Designing a minibinder against a DUF1294 domain-containing protein

A helical phenylalanine, its ring offered to the binder amid leucines and isoleucines, is the landmark of this site on a DUF1294 domain-containing protein from Bacillales. All structures and binding outcomes here are computed, and none has been measured.

The target sequence, possibly one domain of the protein: MEWYMAIVNAVSFLIMGLDKQKARKGKWRIAERTIWLFAFAGGAIGAAIGMYGFHHKTRHRLFRYGLPLLAIFDMLIYVILYQ

The starting minibinder, 94 residues long: QEEEEEEEEEIIELRVEVAKLLAKLVKKTKNPKTARLAKILLYIAFFIQKVIKKTADDEDEEELALFIMRELYRKVIPVLKVLLKKEEAEEEEQ

Co-folded model of the target and the binder:
Amino acid sequence: MEWYMAIVNAVSFLIMGLDKQKARKGKWRIAERTIWLFAFAGGAIGAAIGMYGFHHKTRHRLFRYGLPLLAIFDMLIYVILYQ
Amino acid sequence: QEEEEEEEEEIIELRVEVAKLLAKLVKKTKNPKTARLAKILLYIAFFIQKVIKKTADDEDEEELALFIMRELYRKVIPVLKVLLKKEEAEEEEQ
């Protein structure tokens, strides 16, 4: 469980960074649904950290408000399941 | 448009299933902390849904918002089922 969480958050973080890099180079972009899919798979914290750390999609309202809330939601789920 | 209606209907169905699971958990649990935490989780889920609905301004964001809301409830359902299984296992041991 913990290694799964570590991997999915690392992947979500990297996906955010890769999408920023591709956007800067004008290449194809990672679909927004794909970013959300990884966030829902347990990577919301990594995706949120990546969004703010790379300053990517911080002006996109759904990501700016929704992604940090989902990260908090995941933390609560983890507390509930491992209490 | 028809696709959006199907997603909204699925969200309603998922919400009903979540409510049923919560009601079962509240009835079965002997630990009030578990019921409280499950209620808090659902309050946060409803808050996220409201925020997502409020922030979706155009058709592309509206479609993404529906996807997000659907997946949100799909994530809650397994959590509630796991908690129910834990309560049922404790009853059998007693």

That phenylalanine is Phe73. The target's hydrophobic surface extends from it to Trp36 and Phe40, back through Leu69 to Leu62, and onward to Ile77, Ile80 and Leu81. Its polar residues include Arg29, Glu32, Arg33, His60, Arg61 and Asp74. The binder lays helices 2 and 3 across this surface. Every substitution below is in the binder, and each mutant is made from, and compared with, the best design so far.

1. Ile68 to Met, Glu71 to Arg, Leu72 to Ile and Val79 to Ile give a mutant predicted to bind far more weakly than the starting design. All lie on helix 3, where Ile68, Glu71 and Leu72 gather around target Phe40 and Val79 meets target Ile77. The mutant cannot be placed reliably on the target. Reshaping so much of the cover over Phe40 may spoil the fit, though no single substitution can be blamed.

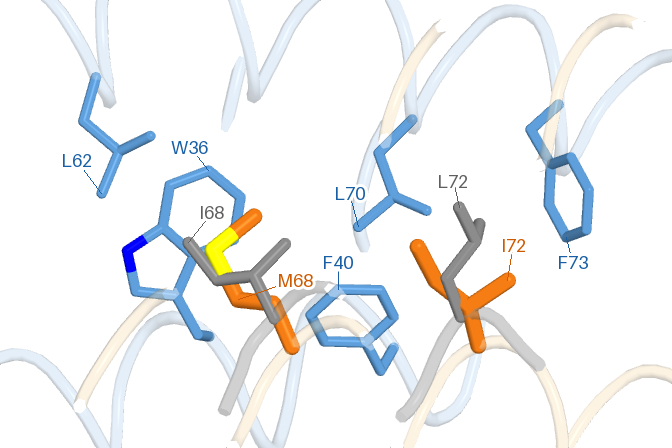
Ile68 to Met and Leu72 to Ile near target Trp36, Phe40 and Phe73, with old side chains gray, new ones orange and target residues blue. Each close-up shows one of several predicted models, with close polar atoms joined by dashes; the text counts only contacts that most of the models share.

2. With Ala45 to Val, Phe67 to Gln, Ile68 to Leu and Lys75 to Asp, the design is expected to be a much weaker binder. No trustworthy complex emerges, so only the old contacts offer clues. Binder Lys75 forms a salt bridge with target Asp74 and a hydrogen bond to the backbone of target Phe40. An aspartate would probably lose both and repel Asp74, while valine at 45 may crowd target Phe73.

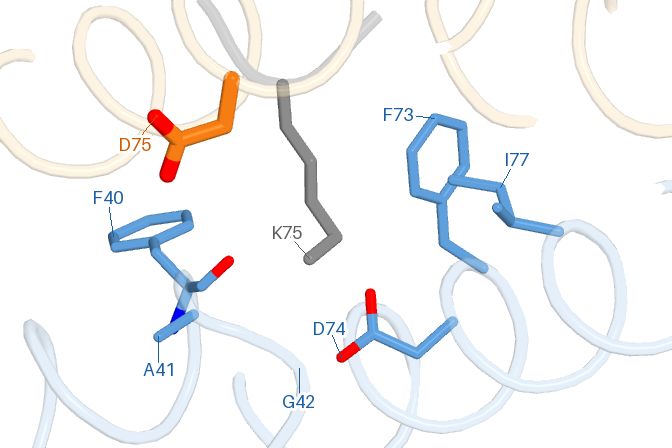
Lys75 to Asp beside target Phe40, Phe73, Asp74 and Ile77.

3. The mutant combining Leu37 to Val, Ile52 to Leu, Ile68 to Leu and Arg70 to Ile is a poorer predicted binder. Val37 still meets target Ile80, Leu52 target Leu62, and Leu68 target Trp36 and Phe40, but binder Leu41 loses target Ile77. Ile70 removes a like charge near target Arg33 and makes no lasting contact itself. Small losses of fit may outweigh that electrostatic relief.

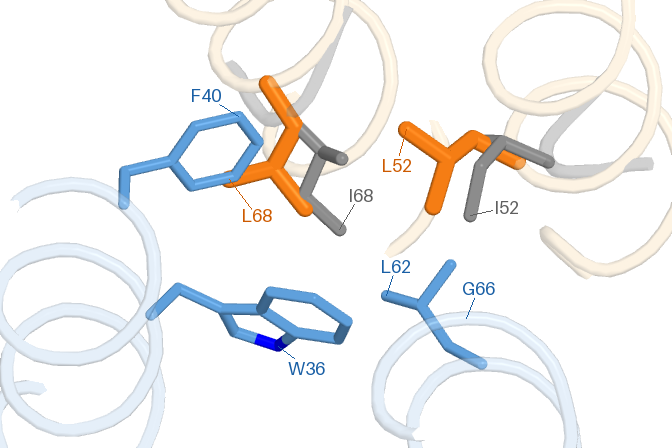
Ile68 to Leu and Ile52 to Leu with target Trp36, Phe40 and Leu62.

4. Leu37 to Phe, Ile44 to Arg, Arg70 to Met and Leu72 to Ala are together strongly disfavored by the calculation. In the starting design, Ile44 on helix 2 and Leu72 on helix 3 both rest against target Phe73. The mutant's binding geometry is uncertain, but a charge beside that ring and a cavity where the leucine sat would both plausibly be costly.

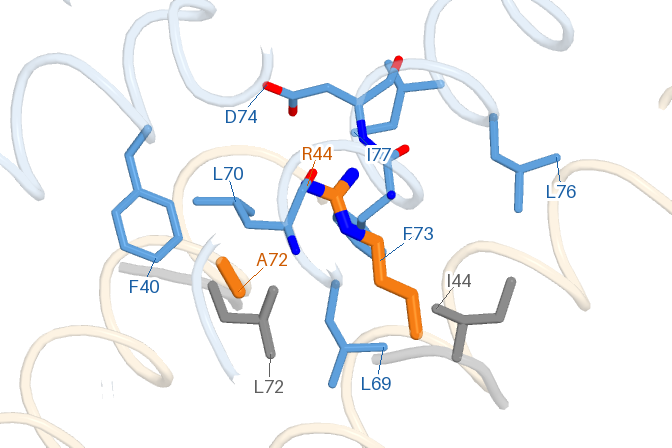
Ile44 to Arg and Leu72 to Ala, overlaid on the earlier design's pose, near target Phe40 and Phe73.

5. Changing Thr34 to Asn and Leu64 to Tyr yields a mutant predicted to bind worse. On helix 2, Asn34 turns a glancing contact with target Gln83 into a hydrogen bond. On helix 3, Tyr64 bonds to the backbone of target Arg33 but gives up the leucine's contact with target Trp36. Hydrogen bonds must compete with water, and these may not repay the lost hydrophobic packing.

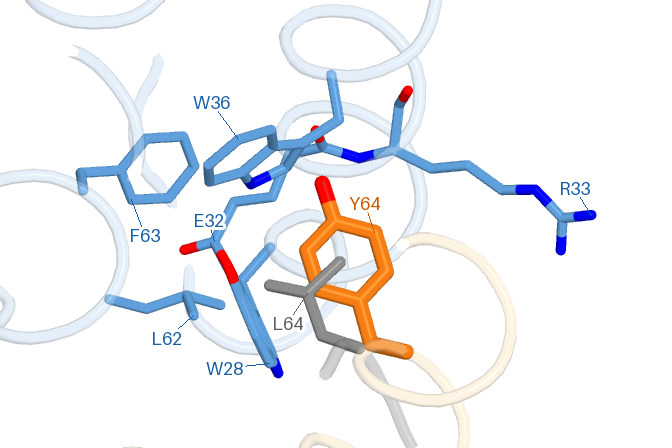
Leu64 to Tyr among target Glu32, Arg33, Trp36 and Leu62.

6. Thr55 to Ser and Glu61 to Asp give a mutant predicted to bind more tightly, and it becomes the best design so far. At the end of helix 2, Ser55 settles against target Arg61 and Leu62, which threonine only grazes. On helix 3, Asp61 keeps target Leu62 and gains a hydrogen bond to target His60, despite lying near the like charge of target Glu32. Each side chain is a carbon smaller, which may let this end seat more closely.

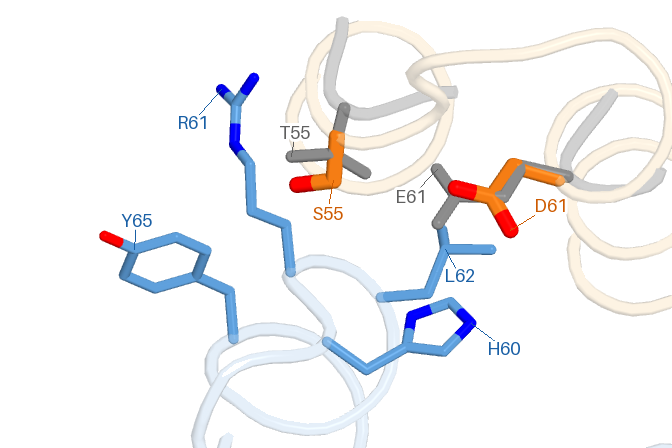
Thr55 to Ser and Glu61 to Asp beside target His60, Arg61 and Leu62.

7. With Ile48 to Phe and Asp61 to Asn, the mutant is expected to be a weaker binder. On helix 2, Ile48 spans target Leu69 and Phe73, whereas the new ring keeps Leu69 but trades Phe73 for target Gly66 and Leu70. Asn61 lacks the bond to target His60, and binder Asp57 loses its salt bridge to target Arg61. A new bridge from binder Glu63 to target Arg33 apparently cannot compensate.

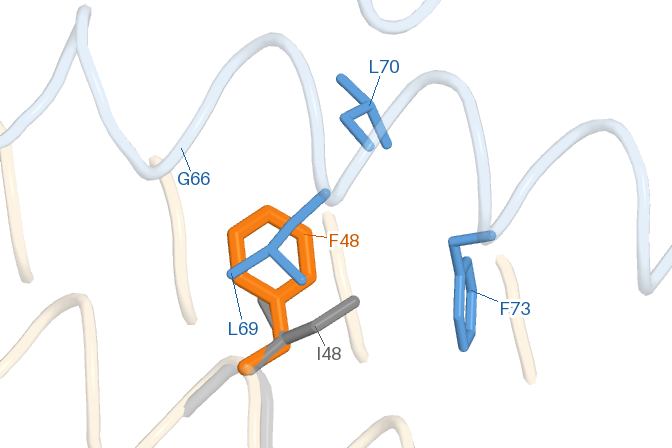
Ile48 to Phe with target Gly66, Leu69, Leu70 and Phe73.

8. Lys33 to Tyr, Ser55 to Ala, Ile68 to Glu and Val79 to Ile make a far poorer predicted binder, with no dependable docking arrangement. Binder Lys33 has no stable contact to lose, but Ile68 lies against target Trp36 and Phe40. The likeliest trouble is the glutamate, which would have to shed water to sit against those rings.

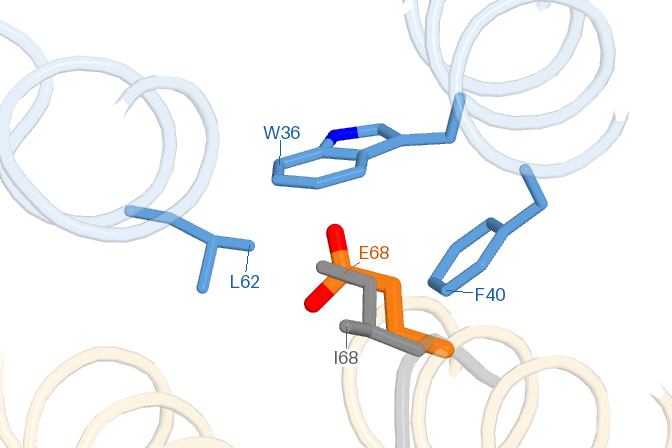
Ile68 to Glu near target Trp36, Phe40 and Leu62.

9. The mutant carrying Lys54 to Val, Ile68 to Trp, Leu72 to Tyr and Val79 to Tyr is predicted to bind much worse. Its position on the target is unresolved. The aliphatic residues of helix 3 already reach target Trp36, Phe40, Phe73 and Ile77, so bulky aromatics probably overfill the space between the helices.

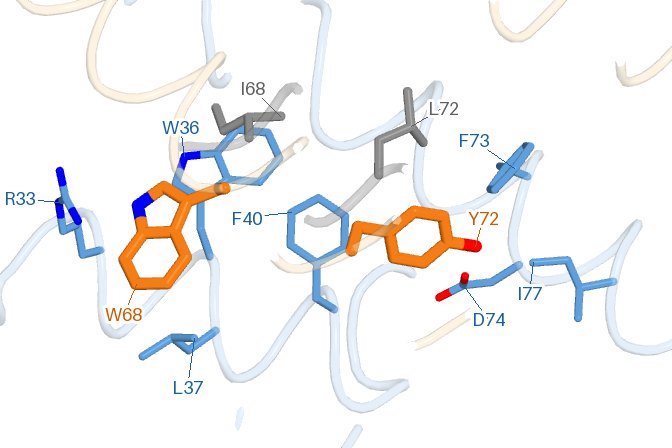
Ile68 to Trp and Leu72 to Tyr, overlaid on the earlier design's pose, near target Trp36, Phe40 and Phe73.

10. Leu37 to Arg, Ile44 to Leu, Val82 to Ile and Lys86 to Arg are together favored by the calculation, and all are carried forward. Arg37 still lies against target Ile80, presumably through its aliphatic stem, and Leu44 keeps target Phe73. Late in helix 3, Ile82 stays on target Leu81, while Arg86 retains the hydrogen bond to that residue's backbone and adds packing against it. Fuller coverage of Leu81 may help, though no substitution is tested alone.

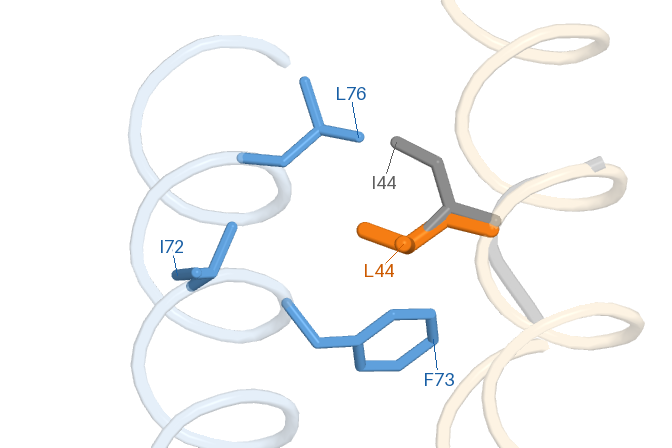
Ile44 to Leu beside target Ile72, Phe73 and Leu76.

11. Changing Lys54 to Ile and Glu71 to Asp produces a mutant predicted to bind far more weakly. In the best design so far, Lys54 on helix 2 makes a backbone hydrogen bond to target Arg61, which Ile54 merely brushes. Asp71 still meets target Phe40, although its shorter chain may bring the charge nearer the ring. These modest changes do not fully explain so large a drop.

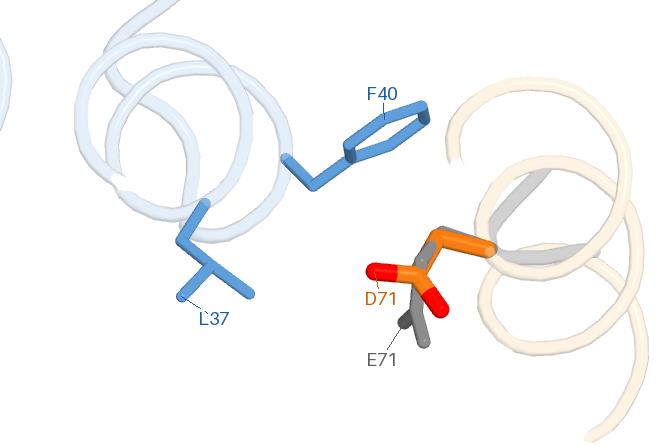
Glu71 to Asp with target Leu37 and Phe40.

12. With Ile52 to Lys, Ala56 to Val, Asp61 to Lys and Arg86 to Gln, the design is expected to be a much weaker binder. The calculation finds no convincing bound arrangement. Binder Ile52 and Asp61 both contact target Leu62, so the lysines would put positive charge around a hydrophobic residue next to target Arg61, probably sacrificing the bond to target His60 as well.

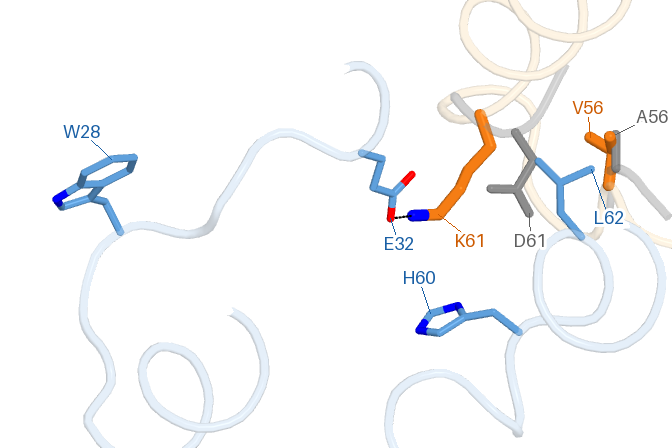
Asp61 to Lys and Ala56 to Val near target Glu32, His60 and Leu62.

13. Leu44 to Val and Phe67 to Glu make a poorer predicted binder. Val44 touches target Phe73 and Leu76. On helix 3, Glu67 gains a salt bridge to target Arg33 but loses the phenylalanine's contact with target Leu37. Binder Leu41 also parts from target Ile77, and binder Leu64 from target Glu32, suggesting that the charge pair is worth less than the packing surrendered.

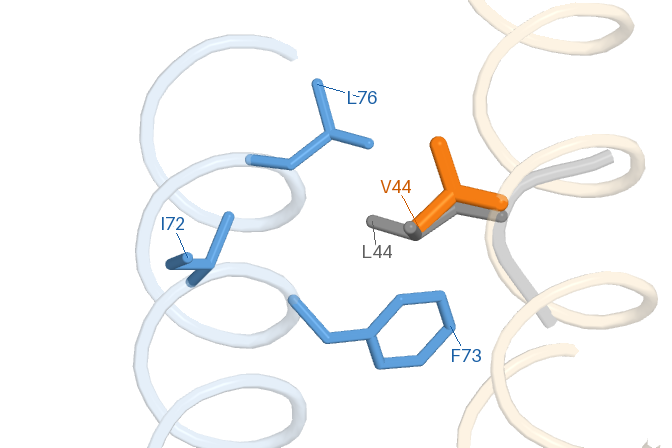
Leu44 to Val beside target Ile72, Phe73 and Leu76.

14. The pairing of Leu41 to Pro with Leu64 to Tyr is heavily disfavored by the calculation. Binder Leu41 spans target Phe73, Leu76, Ile77 and Ile80, and proline keeps only Ile80. Lacking an amide hydrogen, it probably distorts helix 2, which would explain why binder Arg37 and Ala45 lose their contacts too. Tyr64 again fails to hold target Trp36.

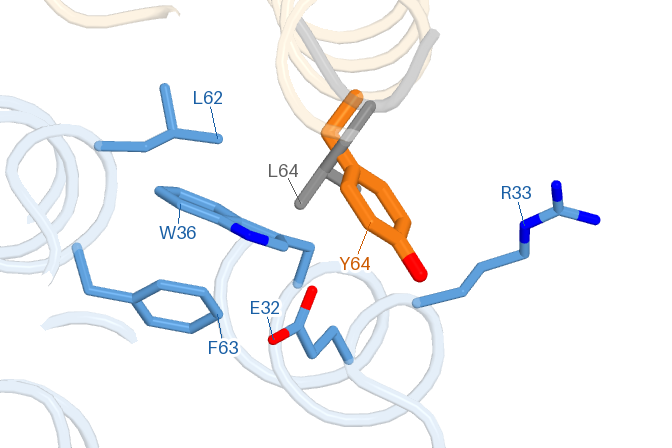
Leu64 to Tyr with target Glu32, Arg33, Trp36 and Leu62.

15. Glu2 to Pro and Val76 to Thr give a mutant predicted to bind better, and it takes over as the best design so far. Position 2, at the start of helix 1, has no persistent target contact in either form. On helix 3, Thr76 only skims target Phe73, where valine sits against it. The contacts do not account for this gain.

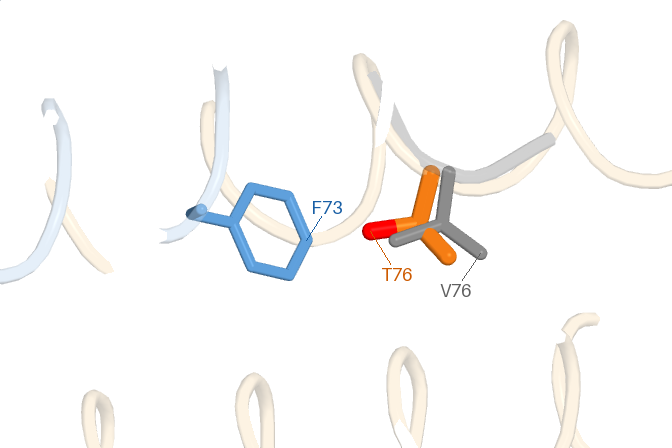
Val76 to Thr next to target Phe73.

16. The mutant with Ser55 to Trp, Asp60 to Gln, Leu64 to Ser and Ile68 to Val is predicted to bind much more weakly. Trp55 exchanges target Leu62 for Tyr65, Ser64 loses target Trp36 and scarcely reaches Leu62, and Val68 lets go of Leu62 as well. Gln60 drops a salt bridge to target Arg29. Although new salt bridges form elsewhere, uncovering Leu62 seems a likely cost.

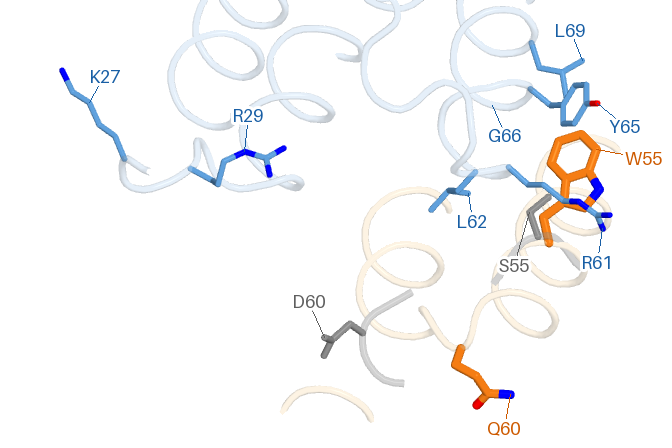
Ser55 to Trp and Asp60 to Gln near target Arg29, Arg61, Leu62 and Tyr65.

17. Ile52 to Val and Glu63 to Lys leave predicted binding about the same, and neither is kept. Val52 on helix 2 preserves the contact with target Leu62, while Lys63 on helix 3 loses the glutamate's salt bridge to target Arg29. That bridge may contribute little, perhaps because binder Asp60 pairs with the same arginine.

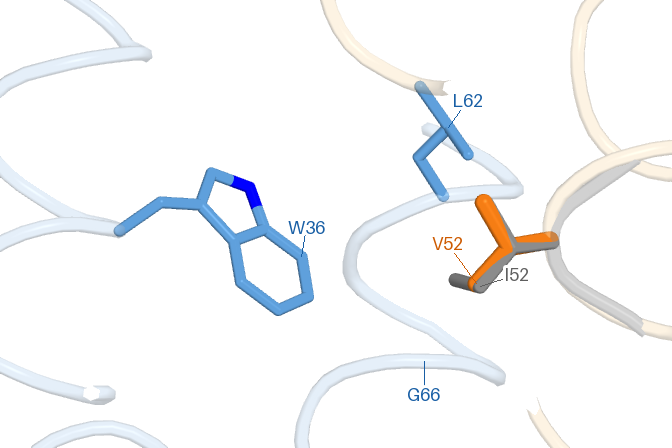
Ile52 to Val with target Trp36, Leu62 and Gly66.

18. With Leu72 to Met and Arg86 to Lys, the mutant is expected to be a weaker binder. Met72 reaches target Phe40 and Phe73 as leucine does, but its more flexible chain may cost more to hold still. Lys86 keeps the hydrogen bond to the backbone of target Leu81 and loses the arginine's packing there. Either change could be responsible.

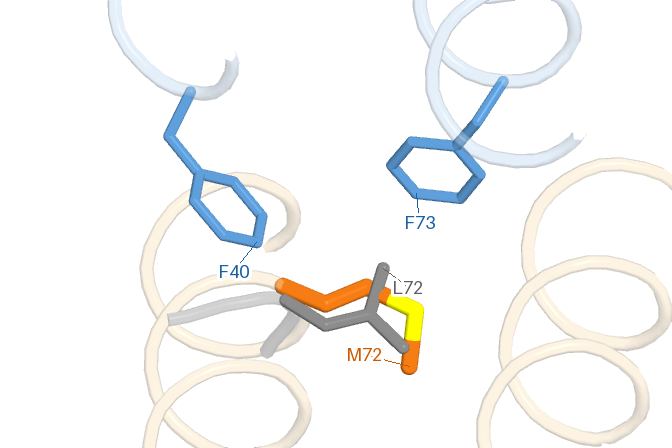
Leu72 to Met beside target Phe40 and Phe73.

The best design overall is mutant 15, which is predicted to bind far more tightly than the starting design and has a confidently modelled interface. It carries Glu2 to Pro, Leu37 to Arg, Ile44 to Leu, Thr55 to Ser, Glu61 to Asp, Val76 to Thr, Val82 to Ile and Lys86 to Arg.

Its sequence: QPEEEEEEEEIIELRVEVAKLLAKLVKKTKNPKTARRAKILLYLAFFIQKVIKKSADDEDDEELALFIMRELYRKTIPVLKILLKREEAEEEEQ

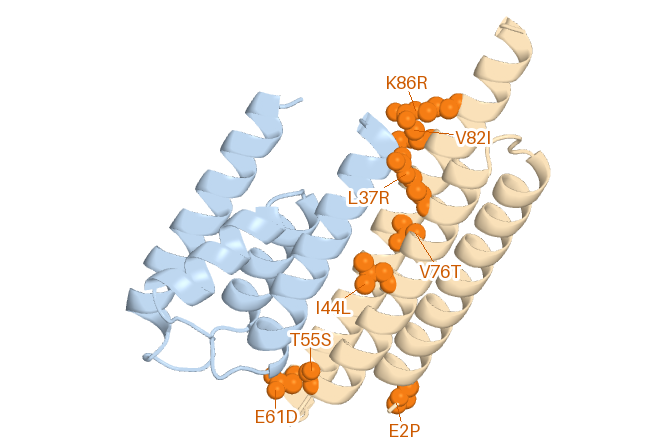
The whole final complex, with the target pale blue, the binder pale orange and side chains that differ from the start as orange spheres.

The predictions favor a binder that covers this target's aromatic rings with medium-sized aliphatic side chains on intact helices. Binder Leu41, Leu44, Ile48 and the small Ala45 meet target Phe73 from helix 2, while Leu64, Ile68 and Leu72 on helix 3 cover the stretch from target Trp36 through Phe40 to Phe73. Every mutant altering position 64, 68 or 72 is disfavored, even when that change is conservative. Because substitutions always come in groups, preferences at individual positions remain inferences.

Around this core, the predictions favor a small Ser55 against target Arg61 and Leu62, an aliphatic residue at 52, and Asp61 bonded to target His60. They also favor keeping binder Lys54 and Glu71, along with Lys75 opposite target Asp74, and placing Ile82 and Arg86 over target Leu81. The things to avoid are charges, cavities and bulky aromatics in the core, proline within helix 2, and new hydrogen bonds or salt bridges bought at the expense of hydrophobic packing.